# Interface mutations in a minibinder designed against Desulfonatronum phosphoglycolate phosphatase

The target is phosphoglycolate phosphatase from Desulfonatronum.

Target sequence: MRTALDAVIDPRLKGLVLDCDGVILDSFQANMEFYNAMRRVIGLGPMNAEEESYVHSHAVHDSMRRIIPREHWSQLDAIRKKINYADLMPYLQLEPGLERALRTARSKGLRMAICTNRTNTMGSILHHYALTSFFHPVETAATVTFPKPHPEGLHKILNVWGVSRDEIAFIGDTKVDEQAAVAAGVRFWAYKNEKLCCNLHIPNFFMLSQWLMKRA

Starting minibinder sequence: MKRTRKFLVVFHDNKTDEFYIATVIATEDLDTGSVDVDYTIRKINEKNVDFNKFMKSYEEFKKKYSRYLFLFRKKLGLKKMSIIGVEEVS

Predicted structure:
């Protein structure tokens, strides 16, 4: 494998596509509050340490069933709908160094887009953090027929930009992101996840910014 | 009955690109469960920021003291800033 710098300074690279959760957003606290809010709807106290550990490492569907008693499982969607997303916003933060990386990439002439399995909240998040101007297009689970790991969102971005699949990199943090990149035939850059098969591992956005600064 | 813990919290203002460190003293009232926070904040030079060390400490802190993260964000006014490191001291 060539050095991390070689991957980032490649003159064929014209755009970066980013996942949202775990890449743009550190949503750890918002996820914890989401589960605790579900428990409150049915009169339970907050999760204990074992439950927190479980939801940290498992998908939402399994996590809900772990922390909500079985007699309520038929009502999970109704419980979930009682949770106001605005109440979760104070628990969000940007991944450290993210905006520096975005500014650096833009200064080097790279286009940026989002490909996320979020549905309705991406626009308000971008507005809240004043990041809207960095990203075009923004492909969500609401803008595609088939969300990740299907490559549709990445294909739409390639079409909007008028570039070929070897001219972009997709930055993601999950196996679902890796699979979408493979299916689309685009470079995959893994963010903070050494278990993924990738063309570049990004340990944090301060490092990515340093590599981007070396672009011609 | 009260229990006091001391933390160093490193955070980054994404808009200004400035780095800060807070010394945080968290005092938990074990009878009520309430936590009071006193802090001092100072700006630090980026050259003194060990990003890998601090971000590793932040990931470990999430696992152990997740309940304090919201409290820190609220009390330190970190509405649009990112915590990049937390270490308990003592």
């Amino acid at each position: 494998m060539r050095t991390a710098l070689d991957a980032v300074i490649d003159p064929r690279l014209k755009g970066l596509v980013l996942d949202c959760d775990g890449v743009i957003l550190d949503s750890f606290q918002a996820n914890m509050e989401f589960y605790n809010a579900m428990r409150r709807v049915i009169g339970l106290g907050p999760m204990n340490a074992e439950e927190e550990s479980y939801v940290h490492s498992h998908a939402v569907h399994d996590s809900m069933r772990r922390i909500i008693p079985r007699e309520h499982w038929s009502q999970l969607d109704a419980i979930r709908k009682k949770i106001n997303y605005a109440d979760l916003m104070p628990y969000l933060q940007l991944e450290p160094g993210l905006e520096r990386a975005l500014r650096t990439a833009r200064s080097k002439g790279l286009r940026m887009a989002i490909c996320t399995n979020r549905t309705n909240t991406m626009g308000s998040i971008l507005h809240h953090y004043a990041l809207t101007s960095f990203f075009h297009p923004v492909e969500t689970a609401a803008t595609v027929t088939f969300p990740k790991p299907h490559p549709e969102g990445l294909h739409k971005i390639l079409n909007v930009w008028g570039v070929s699949r070897d001219e972009i990199a997709f930055i993601g943090d999950t196996k679902v992101d890796e699979q979408a990149a493979v299916a689309a035939g685009v470079r995959f850059w893994a963010y903070k996840n050494e278990k993924l098969c990738c063309n570049l591992h990004i340990p944090n956005f301060f490092m990515l910014s340093q590599w981007l600064m070396k672009r011609a | 009955m009260k229990r006091t813990r001391k933390f160093l919290v490193v955070f980054h203002d994404n808009k200004t690109d400035e780095f800060y460190i807070a010394t945080v003293i968290a005092t938990e009232d074990l009878d009520t469960g309430s936590v009071d926070v006193d802090y001092t904040i100072r700006k630090i030079n980026e050259k003194n920021v060990d990003f890998n060390k601090f971000m590793k400490s932040y990931e470990e802190f999430k696992k152990k003291y997740s309940r304090y993260l919201f409290l820190f964000r609220k009390k330190l006014g970190l509405k649009k800033m990112s915590i990049i490191g937390v270490e308990e001291v003592s």

All structures described here are computed models, and every effect on binding is a prediction drawn from them, not a measurement.

## The charged patch around target R100 and R103

The first mutant combines N14F and K15E in a binder loop. In the starting design, the backbone of N14 forms a hydrogen bond with target R103, while K15 has no persistent partner on the target. Predicted binding is essentially unchanged, and the starting design remains the running best. F14 loses the hydrogen bond and rests against target L94 and E99, and E15 makes no lasting contact. The new packing may compensate for the lost polar interaction, although the effects of the two mutations cannot be separated.

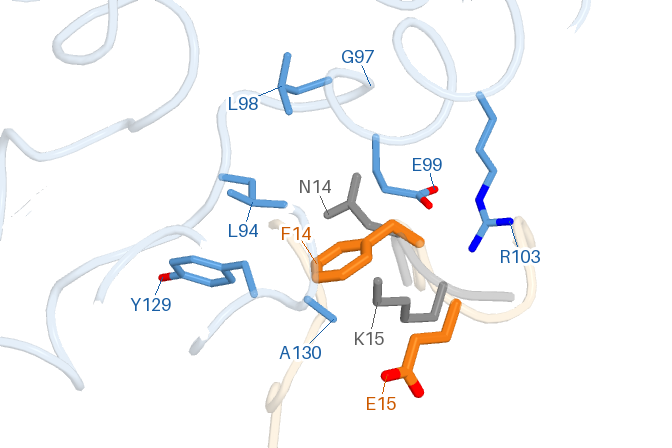
Binder mutations N14F and K15E, with old side chains in gray, new ones in orange and target residues, including L94, E99 and R103, in blue. The close-ups each come from a single predicted structure, whose polar contacts are dashed; the discussion ignores those that don't recur across predictions.

D17P alters the binder's second strand, where the aspartate forms salt bridges with target R100 and R103. This mutant is a poorer predicted binder than the running best and is discarded. The proline only grazes R100, and the salt bridges are gone. The loss probably reflects the removal of a polar partner for the arginines. Proline also lacks a backbone amide hydrogen and often fits poorly in a strand, which may add to the cost.

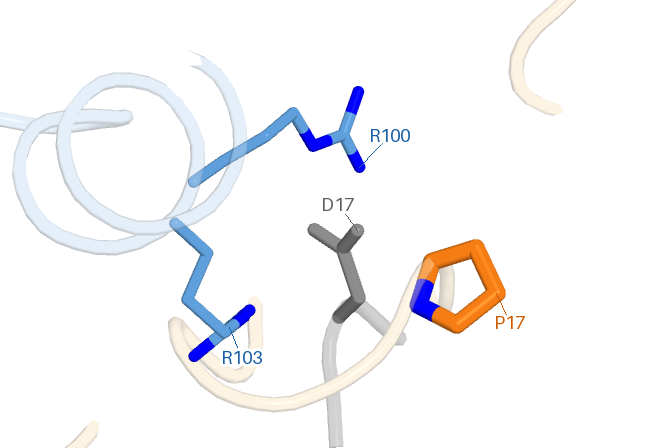
Binder mutation D17P with target R100 and R103.

## The surfaces facing the binder helices

F70Y, in the second binder helix, is paired with M81V in a loop. F70 lies against target P90 and Y91, whereas M81 makes only marginal contact with target Q93. The pair is predicted to be tolerated but brings no benefit, so neither mutation is kept. Y70 stays against Y91 without the P90 contact, and V81 remains at the fringe of Q93. Tyrosine preserves the aromatic ring, which may be enough to maintain the packing at this site.

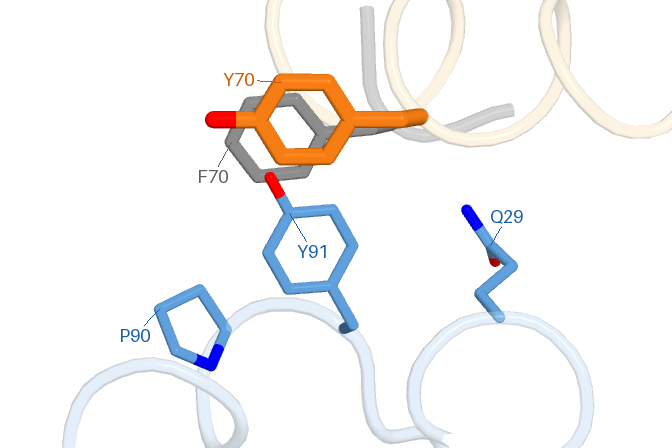
Binder mutation F70Y beside target Q29, P90 and Y91.

F51I and K63L both fall in the first binder helix. F51 sits against target F206, and K63 just reaches target H56. The result is a predicted gain, and the double mutant becomes the running best. I51 retains the contact with F206, while L63 settles against target F28, E52, S53 and H56. Elsewhere, binder M55 also comes to touch F206, and binder D17 loses its salt bridge with target R103.

Leucine may suit the partly aromatic surface around F28 and H56 better than a flexible, charged lysine does. The smaller side chain at position 51 may also let the helix fit more closely around F206. Because the mutations arrive together, the gain cannot be assigned to either one.

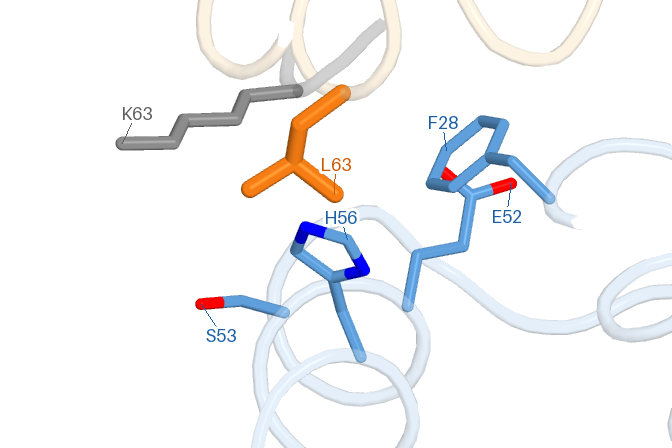
Binder mutation K63L among target F28, E52, S53 and H56.

## Polar contacts at target Q93, R100 and H128

On the F51I/K63L background, I83V shortens a side chain in the fourth binder strand. I83 engages target Q93 through a hydrogen bond from its own backbone. The mutant scores level with the running best and is not retained. V83 makes the same bond, as is reasonable for an interaction that does not use the side chain. Both residues are also beta-branched and well suited to a strand.

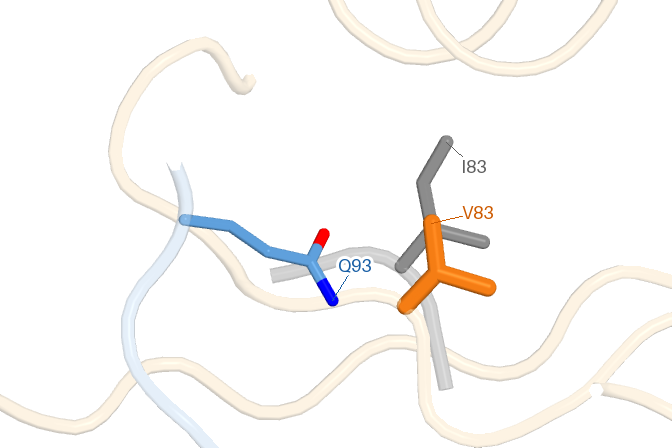
Binder mutation I83V with target Q93.

D17N replaces the second-strand aspartate, which in the running best lies against target R100 and forms a salt bridge with it. There is neither a predicted gain nor a predicted loss, and D17 stays. The asparagine forms a hydrogen bond with R100, so a neutral polar group appears sufficient here. This suggests that the penalty for D17P comes from losing the polar contact altogether or from disturbing the strand. The comparison is imperfect, because D17P is made in a design that still has the salt bridge to target R103.

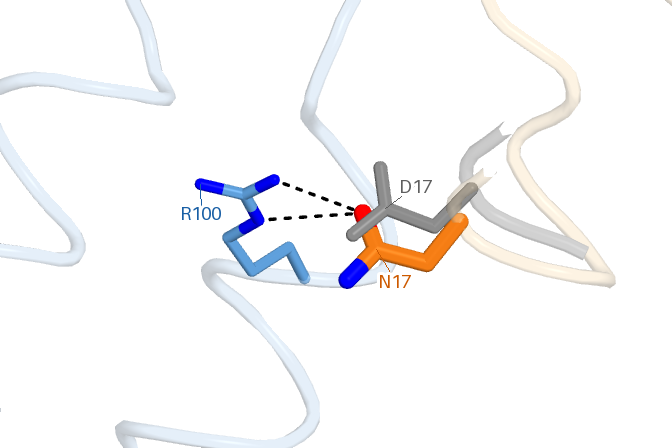
Binder mutation D17N with target R100.

The binder loop mutation K80M removes a lysine that donates a hydrogen bond to the backbone of target H128. The substitution is predicted to be neutral and is not carried forward. Methionine gives up that bond and instead leans on the neighboring target residue, Y129. A polar contact seems to be exchanged for a nonpolar one of similar value.

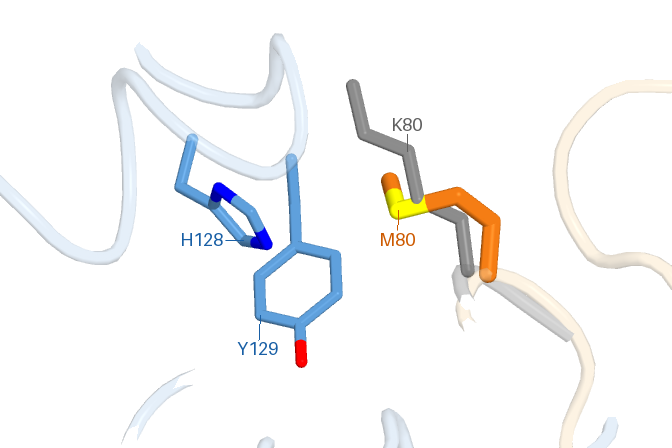
Binder mutation K80M next to target H128 and Y129.

## The region around target F28 and Q29

S66N changes a residue of the second binder helix that touches target F28 and forms a hydrogen bond with target E52. As a predicted binder, the mutant is comparable to the running best, which keeps its serine. N66 reproduces both interactions. The site evidently has room for a somewhat larger polar side chain, and the preserved contacts probably account for the unchanged result.

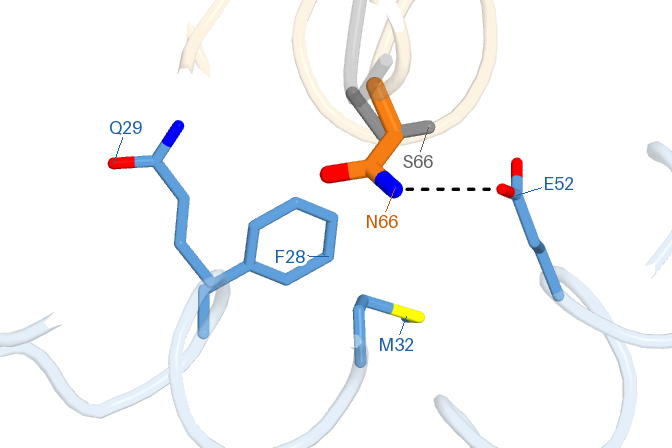
Binder mutation S66N among target F28, Q29, M32 and E52.

In the same helix, F70H replaces a phenylalanine that contacts target P90 and Y91 and whose backbone forms a hydrogen bond with target Q29. Histidine is predicted to be tolerated, without an advantage, and F70 is retained. H70 keeps only the Y91 contact. Nearby, binder R73 trades its hydrogen bonds to Q29 and the Y91 backbone for one to target Q93. Phenylalanine, tyrosine and histidine all reach Y91, which suggests that rings of differing polarity serve about equally well at position 70.

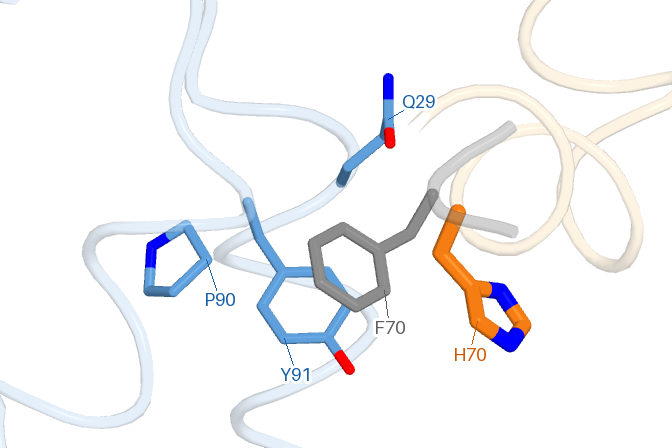
Binder mutation F70H beside target Q29, P90 and Y91.

The next mutant carries L69T in the second binder helix and M81L in a loop. L69 rests on target F28 and Q29, while M81 merely brushes target Q93. Together the mutations leave predicted binding about where it was, and neither is adopted. T69 no longer reaches F28, but it stays against Q29 and forms a hydrogen bond with it, possibly offsetting the lost packing. L81 is as peripheral as methionine and valine are at that position, so this side chain probably contributes little to the interface.

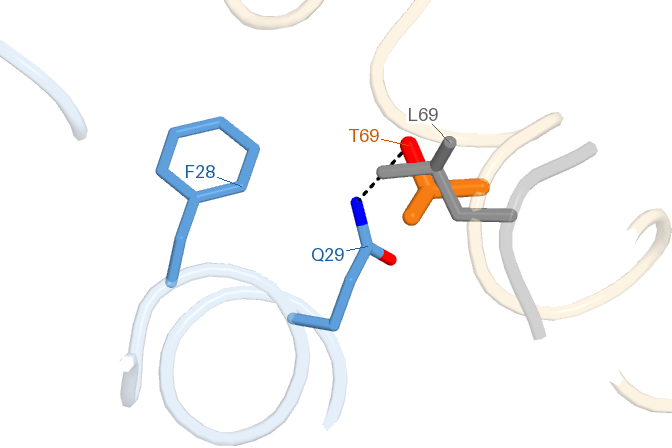
Binder mutation L69T with target F28 and Q29.

K62Y, in the first binder helix, is combined with I84W in the fourth strand. K62 lies along target D26 and F28 and forms a salt bridge with D26, and I84 contacts target P96. The combination is predicted to be damaging, so the running best stands. Y62 touches target F28 and M32 but loses the salt bridge, and W84 spans target P96 and F206. In addition, binder M55 loses contact with P96 and F206, and binder Y58 loses its hydrogen bond to D26.

Either site could explain the loss. The carboxylate of D26 is deprived of polar partners, and the bulky tryptophan may crowd M55 away from the hydrophobic patch. The double mutant does not distinguish between these possibilities.

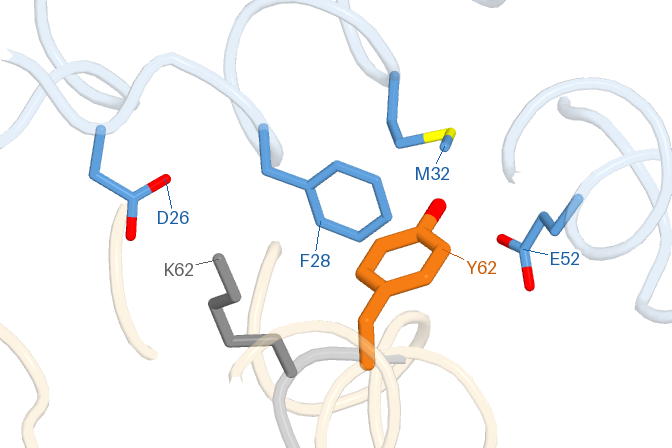
Binder mutation K62Y among target D26, F28, M32 and E52.

L63V shortens the leucine introduced earlier into the first binder helix, which contacts target F28, E52, S53 and H56. The mutant scores about the same as the running best, and L63 remains. Valine makes only faint contact with S53 and H56, so the contacts do not explain why the prediction holds up. The leucine packing may matter less than it appears to. The earlier gain could then owe something to F51I or simply to the removal of K63.

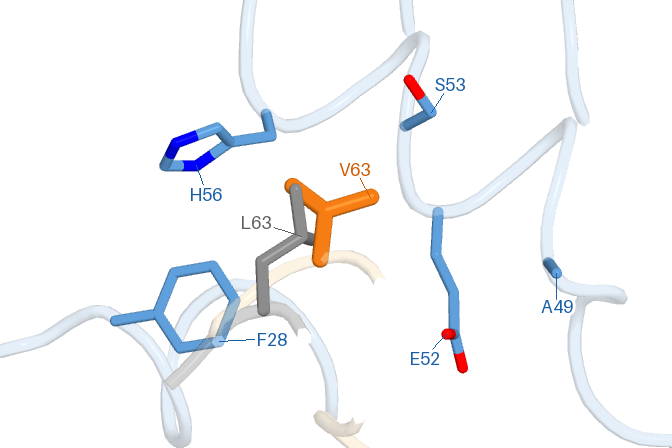
Binder mutation L63V with target F28, A49, E52, S53 and H56.

## The fourth binder strand and its flanking loops

I84M is made on its own, at the strand position where isoleucine touches target P96. This mutant is a better predicted binder and becomes the running best, adding I84M to F51I and K63L. M84 keeps the P96 contact and extends to target F206. A long, flexible, unbranched side chain plausibly fits between these nonpolar residues better than isoleucine does.

Tryptophan reaches the same target residues in K62Y/I84W, so that reach does not guarantee a gain. Binder M55 loses F206 in both mutants but keeps P96 alongside methionine, which hints at less crowding, although K62Y confounds the comparison. I84M is also accompanied by hydrogen bonds from binder H12, N14 and K15 to the backbones of target G97, E95 and Y129, respectively. These bonds appear in several neutral mutants and in K62Y/I84W as well, so they are unlikely to explain the improvement.

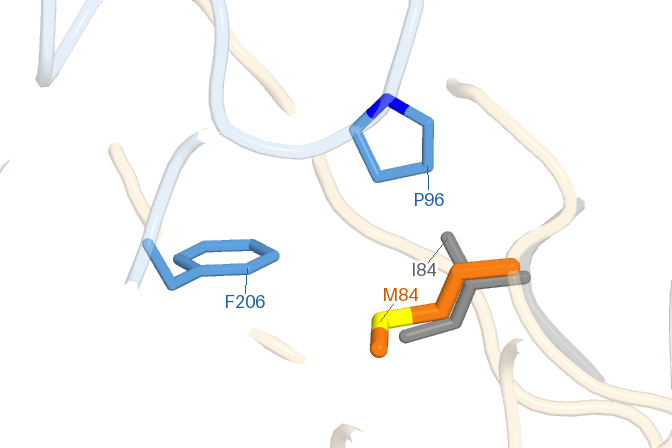
Binder mutation I84M with target P96 and F206.

K79P places a proline in the binder loop before the fourth strand, replacing a lysine with no stable target contact. The predicted effect is negligible, and the mutation is not kept. P79 likewise stays clear of the target. Contacts shift in the second helix, where binder F70 gains target P90 and loses target Q29 and M32. Proline is probably easier to accommodate here than at position 17, because it falls in a loop and removes no direct interaction.

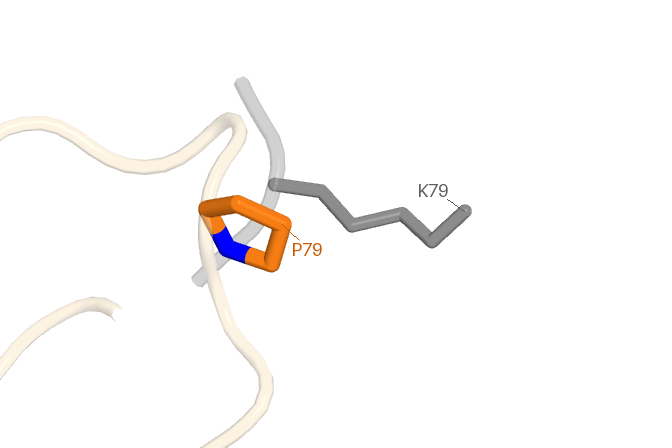
Binder mutation K79P, with no target residue near enough to be shown.

I83V is tested again in the design containing M84, now together with the loop mutation V89I. The backbone of binder I83 forms a hydrogen bond with target Q93, and V89 has no consistent target partner. The pair scores on a par with the running best and is not adopted. V83 preserves the backbone bond, and I89 finds no lasting contact. The result agrees with that of I83V alone, presumably because neither conservative substitution changes a group that the target relies on.

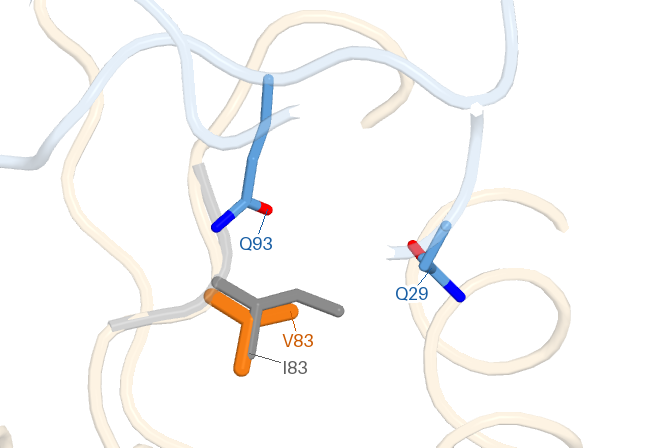
Binder mutation I83V with target Q29 and Q93.

## The interface as a whole

The best design overall carries F51I, K63L and I84M. It is a far better predicted binder than the starting design, and its interface is modeled with confidence.

Final minibinder sequence: MKRTRKFLVVFHDNKTDEFYIATVIATEDLDTGSVDVDYTIRKINEKNVDINKFMKSYEEFKLKYSRYLFLFRKKLGLKKMSIMGVEEVS

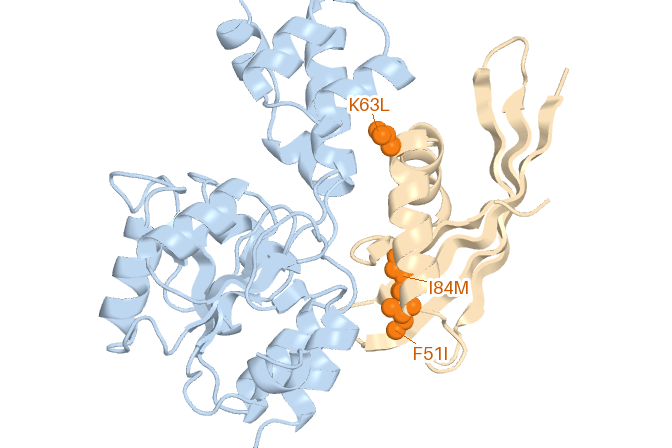
The whole final complex, with the target in pale blue, the binder in pale orange and the side chains that differ from the starting design as orange spheres.

The predictions favor nonpolar coverage of target P96 and F206, a patch contacted by binder H12, F19, I51, M55 and M84. Both advantageous mutants alter a residue there, and methionine at position 84 is the only change whose benefit is isolated. Around target F28 and H56, the favored design has leucine at position 63, although valine does about as well. Position 66 accepts serine or asparagine as a partner for target E52, position 69 accepts leucine or threonine against target Q29, and position 70 accepts any of the tested rings against target Y91.

Polar contacts surround this packing. Binder position 17 appears to need a side chain that can bond to target R100, either aspartate or asparagine. Binder Y58 and K62 engage target D26, and binder E46 and E59 form salt bridges with target R100 and K192, respectively, though none of these binder residues is tested alone. Position 83 binds target Q93 through its backbone and takes isoleucine or valine, while the substitutions tried at loop positions 79, 80, 81 and 89 bring no predicted benefit. The predictions argue against proline at position 17, and against combining tyrosine at position 62, which gives up the D26 salt bridge, with a bulky tryptophan at position 84.